Engineer: The surface in question is a mostly helical patch of filamentous hemagglutinin from Pseudomonadaceae, where alanines and leucines lie among charged residues. The binder is a nanobody, numbered sequentially along its chain.

Target: MSAIQAQALVTGNQKMTDAQWKKEATRLKGAITRAKSRVSTLVTLAEKIEARAAQKAAEEALREHKLNYHELVAG

Starting nanobody: QWQLVESGGGLVQAGGSLRLSCTASGFTSRPYAMGWYRQTAGNEREWVAFISYEGDTNYADSVKGRFTISRDNAKNTVYLQMNSLKPEDTAVYYCAAGIASYNIYSWGQGTPVTVSS

Co-folded model of the target and the binder:
């Protein structure tokens, strides 16, 4: 994540391009896929709980990213 | 909303080190984004550092190379290791947590840090 994206996190006023938004959306979708894969390859209950928590966190982040398109993207 | 509890602030001499901690509780989902801000009297809060759930980090230019952010996702805890402290680092440090990388949903009460010369 670039310094510009980190600043946008902080202030909520920083804008990104449509391309940057799409790149972040793709990254979040990847995080979800990785978490789901870890759940299905489980060894322990503790590891499964952590993988599902990671999945839930990434899913909520993607949902917020989509909902805030107009606040995030210059236009 | 997460309830955030900070600790680790205090008085330290220039060149010294402190480690701040912040634990999030109160929800079943864990915050995707955690970070640290600081504020001096009469000024707006200044962003210091950010960490994502997957460990991606970023820092304000003024602290790069001196401060390190880390997190323990199982404990919902974020840490800020502050080395080579300067008087200019004197501030109240606030923990922040959010669901998305750009939305802050929760703030801590702040932990004061004073760096004396």
């Amino acid at each position: 994540m670039s310094a510009i994206q980190a600043q946008a996190l902080v202030t909520g006023n920083q804008k990104m391009t449509d391309a940057q938004w799409k790149k972040e959306a793709t990254r979040l979708k990847g995080a979800i896929t990785r978490a789901k894969s870890r759940v299905s390859t489980l060894v322990t209950l503790a590891e499964k709980i952590e993988a599902r928590a990671a999945q839930k966190a990434a899913e909520e982040a993607l949902r917020e990213h989509k909902l805030n398109y107009h606040e995030l993207v210059a236009g | 909303q997460w309830q955030l509890v900070e600790s680790g602030g205090g008085l330290v001499q220039a060149g010294g080190s402190l480690r701040l901690s912040c634990t999030a509780s109160g929800f079943t989902s864990r915050p995707y984004a955690m970070g640290w801000y600081r504020q001096t009297a009469g000024n707006e809060r200044e962003w210091v550092a950010f960490i994502s759930y997957e460990g991606d980090t970023n820092y304000a230019d003024s602290v790069k190379g001196r401060f390190t952010i880390s997190r323990d996702n199982a404990k919902n805890t974020v840490y800020l290791q502050m080395n080579s402290l300067k008087p200019e680092d004197t501030a109240v440090y606030y923990c922040a947590a959010g669901i998305a990388s750009y939305n802050i949903y929760s703030w801590g009460q702040g932990t004061p840090v004073t760096v004396s010369s």

Analyst: Every structure and binding outcome here is computed, not measured. Each step is compared with the reference, the best design so far.

Engineer: What does A100S do in CDR3? The starting design has no reliable pose, so the alanine's contacts are unknown.

Analyst: The predicted effect is positive, and the mutation stays. The serine only grazes target Glu24, too little to explain the gain.

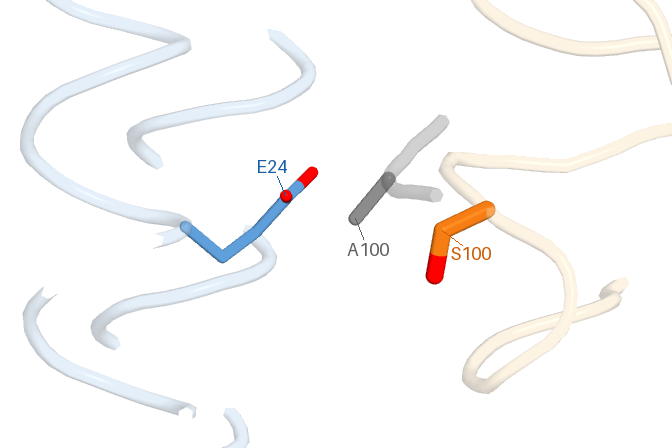
A100S near target Glu24, with the old binder overlaid on the new pose, the old side chain gray, the new orange and the target blue. The close-ups each come from a single predicted structure, whose polar contacts are dashed; the description keeps to bonds found in a majority of the models.

Engineer: And A33Y in CDR1, where the alanine has no steady partner?

Analyst: It is predicted to bind better and becomes the reference. The tyrosine lies against target Leu9 and Glu24, hydrogen-bonding to the latter, and the pose shifts to bring binder Phe50 onto target Leu9 and Val10. The ring probably spans a gap that alanine cannot.

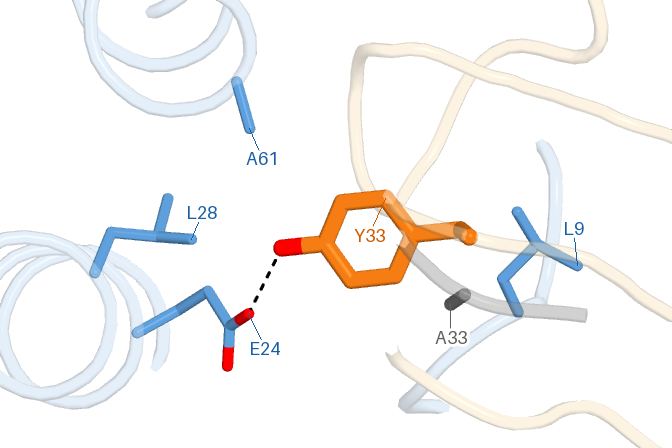
A33Y with target Leu9, Glu24, Leu28 and Ala61.

Engineer: N58L replaces a CDR2 asparagine that hydrogen-bonds to the backbone of target Val10. What follows?

Analyst: Predicted binding is weaker, so asparagine stays. Leucine rests on target Met1, Ala3 and Ala6 in a shifted pose, but that nonpolar contact apparently does not repay the lost hydrogen bond.

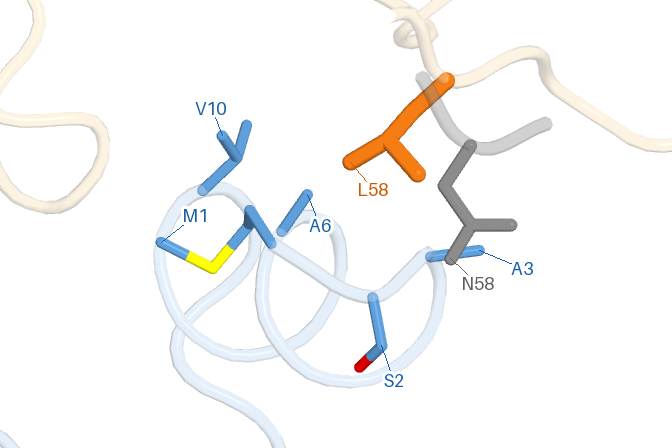
N58L with target Met1, Ala3, Ala6 and Val10.

Engineer: What about S52D with I104L? The CDR2 serine has no stable contact, and the CDR3 isoleucine touches target Leu9.

Analyst: The modelled interface improves, and both carry forward. The aspartate forms a salt bridge with target Arg27, while the leucine keeps the Leu9 contact as the pose moves. The charge pair is a plausible cause, though neither mutation is tested alone.

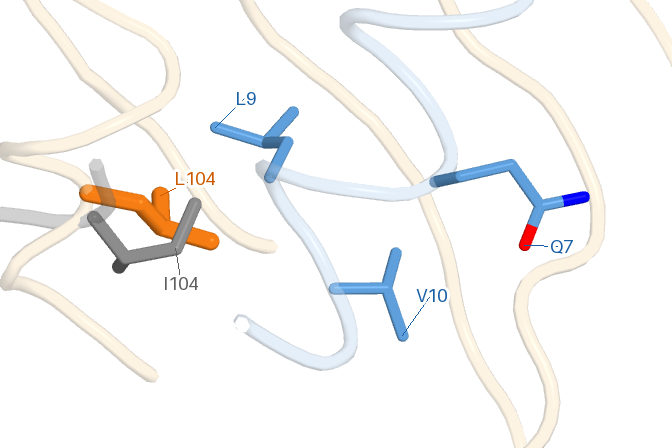
I104L with target Gln7, Leu9 and Val10.

Engineer: Binder Asp56 in CDR2 also forms a salt bridge with target Arg27. How does D56E fare?

Analyst: The prediction is essentially unchanged, and the reference stands. The longer glutamate only brushes that arginine, while binder Ser101 gains contact with target Leu9, perhaps compensating.

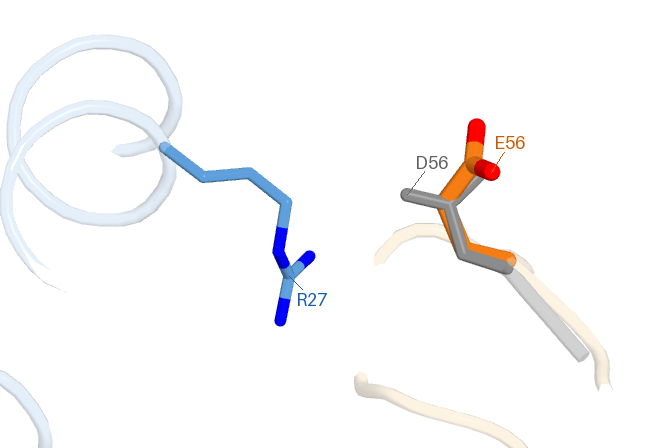
D56E with target Arg27.

Engineer: And Y33P, at the tyrosine hydrogen-bonded to target Glu24?

Analyst: It comes out far behind in the prediction and is dropped. No dependable pose remains. Proline lacks the aromatic ring and hydroxyl, and its constrained backbone may also distort CDR1.

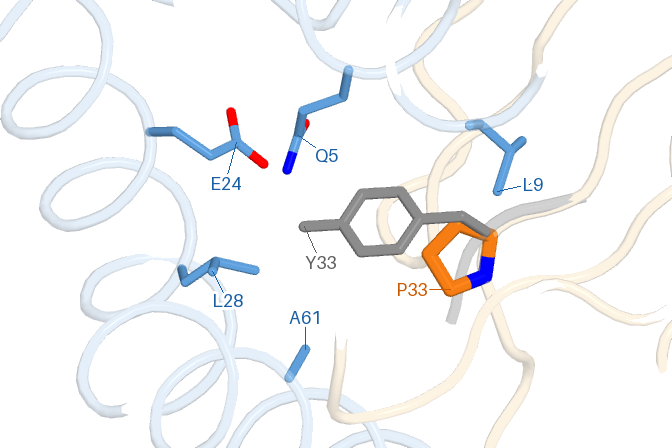
Y33P overlaid on the earlier pose, with target Leu9, Glu24 and Leu28.

Engineer: Take Y32E with S100H. The CDR1 tyrosine sits against target Leu28, Ala57, Ala58 and Ala61, while the serine skims target Glu64 and Leu72.

Analyst: The predicted effect is strongly negative, so neither stays. The binder cannot be placed reliably. A charge on that nonpolar patch is probably costly, although the bulkier histidine may contribute.

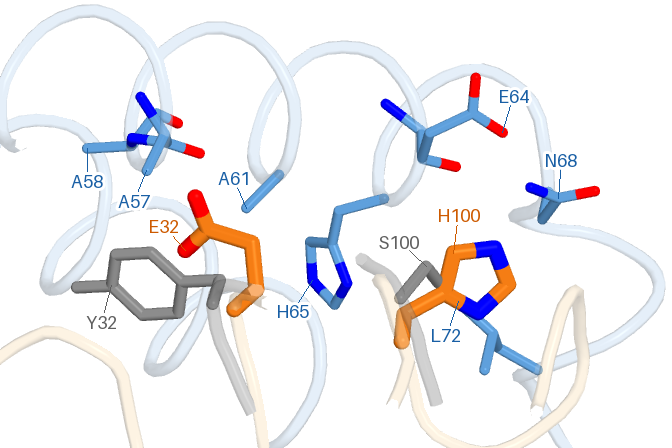
Y32E and S100H overlaid on the earlier pose, with target Ala57, Ala58, Ala61, Glu64 and Leu72.

Engineer: What of N58L with N103V? Binder Asn58 now only grazes target Met1, Ser2 and Ala3, and Asn103 in CDR3 lightly touches target Asn68.

Analyst: Predicted binding is about level, and the reference is retained. Leucine meets target Ser2 and Ala3, while valine finds no lasting partner. Leucine may be tolerated here because it displaces no hydrogen bond, though the valine's effect cannot be separated.

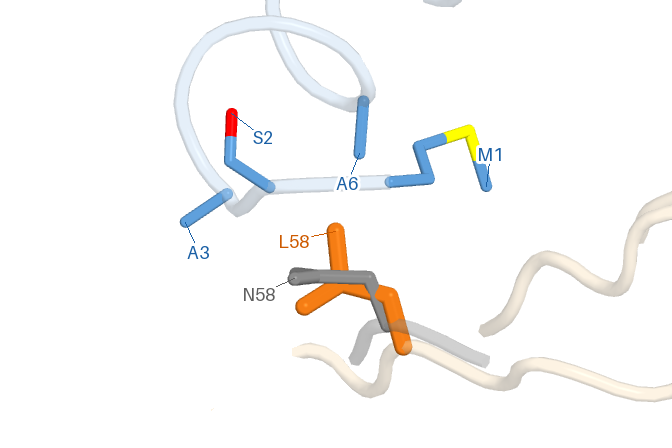
N58L with target Met1, Ser2, Ala3 and Ala6.

Engineer: How about R30M with S101G? The CDR1 arginine forms a salt bridge with target Glu50 and touches Ala53. The CDR3 serine brushes target Gln5, Leu9 and Met16.

Analyst: The pair comes out ahead in the prediction and becomes the reference. Methionine just reaches target Ala57, and glycine has no steady contact, so their own contacts do not explain it. The benefit may lie in the shifted pose, where binder Tyr33 settles against target Leu9 and Glu24, and binder Phe50 regains target Val10.

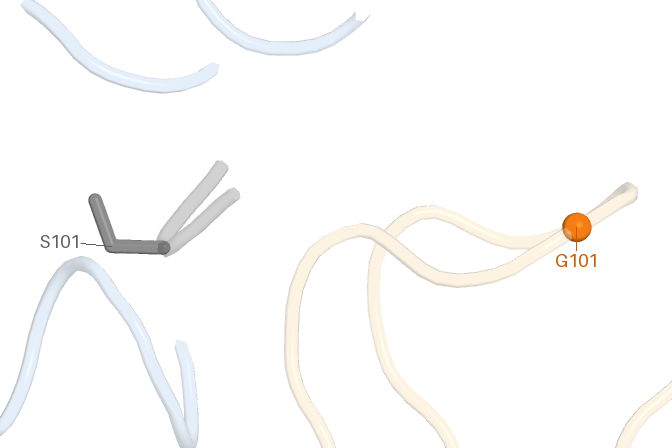
S101G, with the old binder overlaid on the new pose and no target residue near enough to draw.

Engineer: Y53V changes a CDR2 tyrosine lying across target Ala54 and Ala57. What happens?

Analyst: The modelled interface deteriorates, so tyrosine stays. Valine reaches only target Ala54, and as the pose moves, binder Tyr105 loses its hydrogen bond to the backbone of target Ala8. A broad ring probably covers these small alanines better.

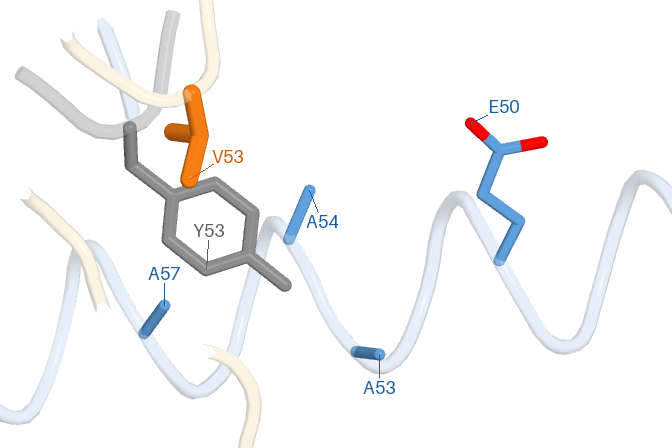
Y53V with target Glu50, Ala53, Ala54 and Ala57.

Engineer: And F50I with I99H? The CDR2 phenylalanine contacts target Met1, Ala6, Leu9 and Val10, and the CDR3 isoleucine contacts target Glu64 and Leu72.

Analyst: This variant is predicted to bind far worse and is discarded. In an altered pose, binder Ile50 keeps only target Met1 and Leu9, while the histidine meets target Glu60 and Glu64 but not Leu72. Both positions give up hydrophobic contact, so either could be responsible.

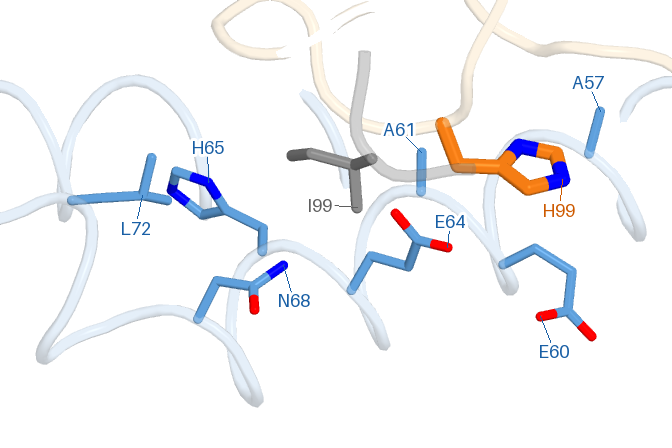
I99H with target Glu60, Glu64 and Leu72.

Engineer: What does Y32I do, at the tyrosine covering target Leu28, Ala57, Ala58 and Ala61?

Analyst: Predicted binding is much weaker, and the tyrosine is kept. No convincing pose emerges. Since isoleucine is nonpolar, this single mutation suggests that the patch needs the ring's size and shape as well as hydrophobicity.

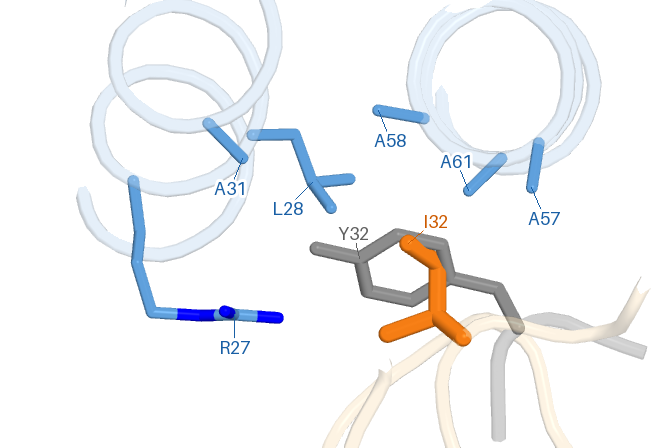
Y32I with target Leu28, Ala57, Ala58 and Ala61.

Engineer: Consider N58Y with G98K. The asparagine now hydrogen-bonds to the backbone of target Met1, and the CDR3 glycine grazes target Leu9 and Val10.

Analyst: The modelled interface deteriorates sharply, and neither carries forward. Tyrosine touches target Met1 without the hydrogen bond, and lysine makes the same faint contacts as glycine. Binder Tyr33 and Phe50 both leave target Leu9, so added bulk at either site may displace the binder.

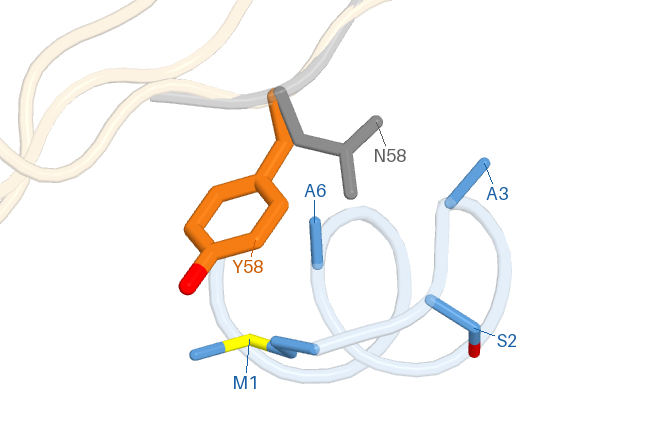
N58Y with target Met1, Ser2, Ala3 and Ala6.

Engineer: What about D56E with Y105F? The aspartate pairs with target Arg27. The CDR3 tyrosine lies along target Ala8, Val10, Thr11 and Gly12, hydrogen-bonding to the Ala8 backbone.

Analyst: They come out far behind in the prediction, leaving the reference in place. Glutamate keeps the salt bridge, but phenylalanine sits on target Leu9 and Val10 without the hydrogen bond, and binder Phe50 loses both those partners. The missing hydroxyl may matter, though this step does not isolate it.

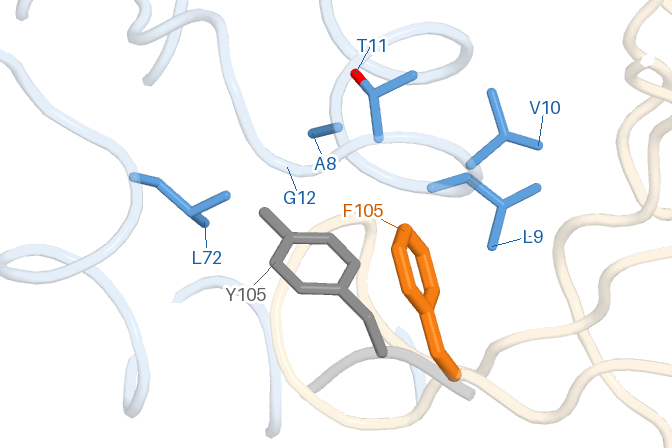
Y105F with target Ala8, Leu9, Val10, Thr11 and Gly12.

Engineer: And D56E with M34L? The aspartate has that same salt bridge, and the CDR1 methionine just reaches target Val10.

Analyst: The predicted effect is strongly negative, and both are dropped. Glutamate still pairs with target Arg27, and leucine has no stable contact, but the pose shifts and binder Tyr33, Phe50 and Tyr105 all lose interactions. Leucine may alter the support beneath CDR1, or glutamate, neutral earlier, may suit this reference less well.

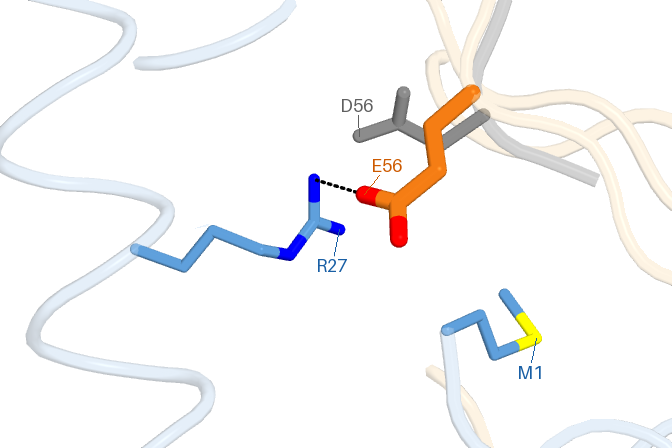
D56E with target Met1 and Arg27.

Engineer: How does D52N with Y53R fare? The aspartate pairs with target Arg27, and the tyrosine covers target Ala54 and Ala57.

Analyst: The pair is predicted to bind much worse and is set aside. No trustworthy pose remains. Removing a negative charge and adding a positive one near target Arg27 is probably unfavorable, as is losing the ring, but the effects cannot be separated.

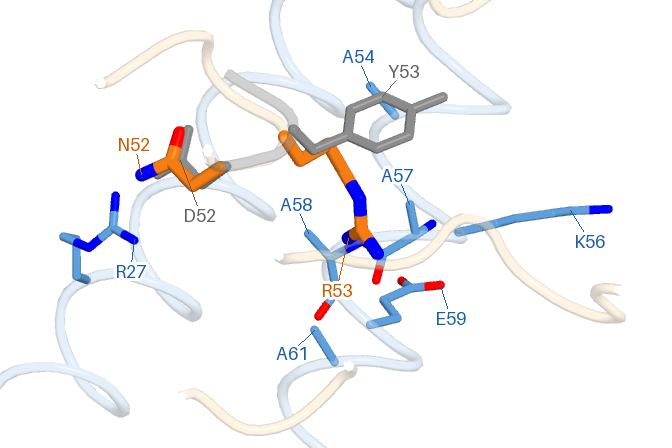
D52N and Y53R overlaid on the earlier pose, with target Arg27, Ala54 and Ala57.

Engineer: Which design is best overall?

Analyst: The one carrying R30M, A33Y, S52D, A100S, S101G and I104L. It has a confidently modelled interface and is predicted to bind far better than the start.

Final nanobody: QWQLVESGGGLVQAGGSLRLSCTASGFTSMPYYMGWYRQTAGNEREWVAFIDYEGDTNYADSVKGRFTISRDNAKNTVYLQMNSLKPEDTAVYYCAAGISGYNLYSWGQGTPVTVSS

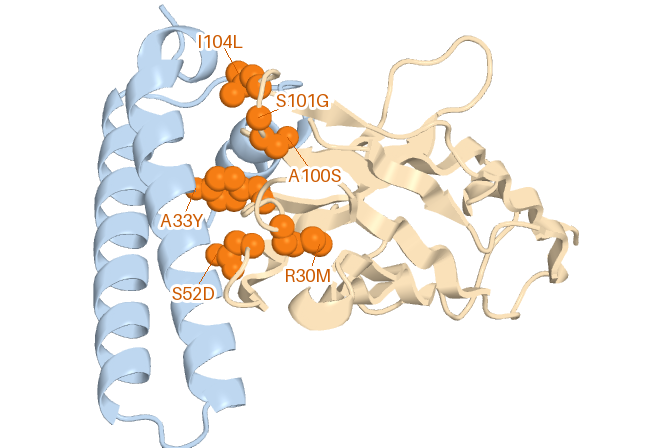
The final complex, with the target pale blue, the binder pale orange and the mutated side chains as orange spheres.

Engineer: So what does this target want from a binder?

Analyst: The predictions favor aromatic rings on its nonpolar patches: binder Tyr32 on target Leu28 and nearby alanines, binder Tyr53 on target Ala54 and Ala57, and binder Phe50 on the target's N-terminal stretch. They also favor hydrogen-bonding side chains, with binder Tyr33 reaching target Glu24, and binder Tyr105 and Asn58 reaching the target backbone at Ala8 and Met1, respectively.

Acidic residues suit the arginines: binder Asp52 and Asp56 pair with target Arg27, and binder Glu54 with target Arg34. Binder Trp47, Ile99 and Leu104 add packing, although their separate contributions are untested. The predictions argue against replacing the rings with smaller or charged side chains, trading hydrogen bonds for nonpolar contact, or making CDR2 more positive near target Arg27.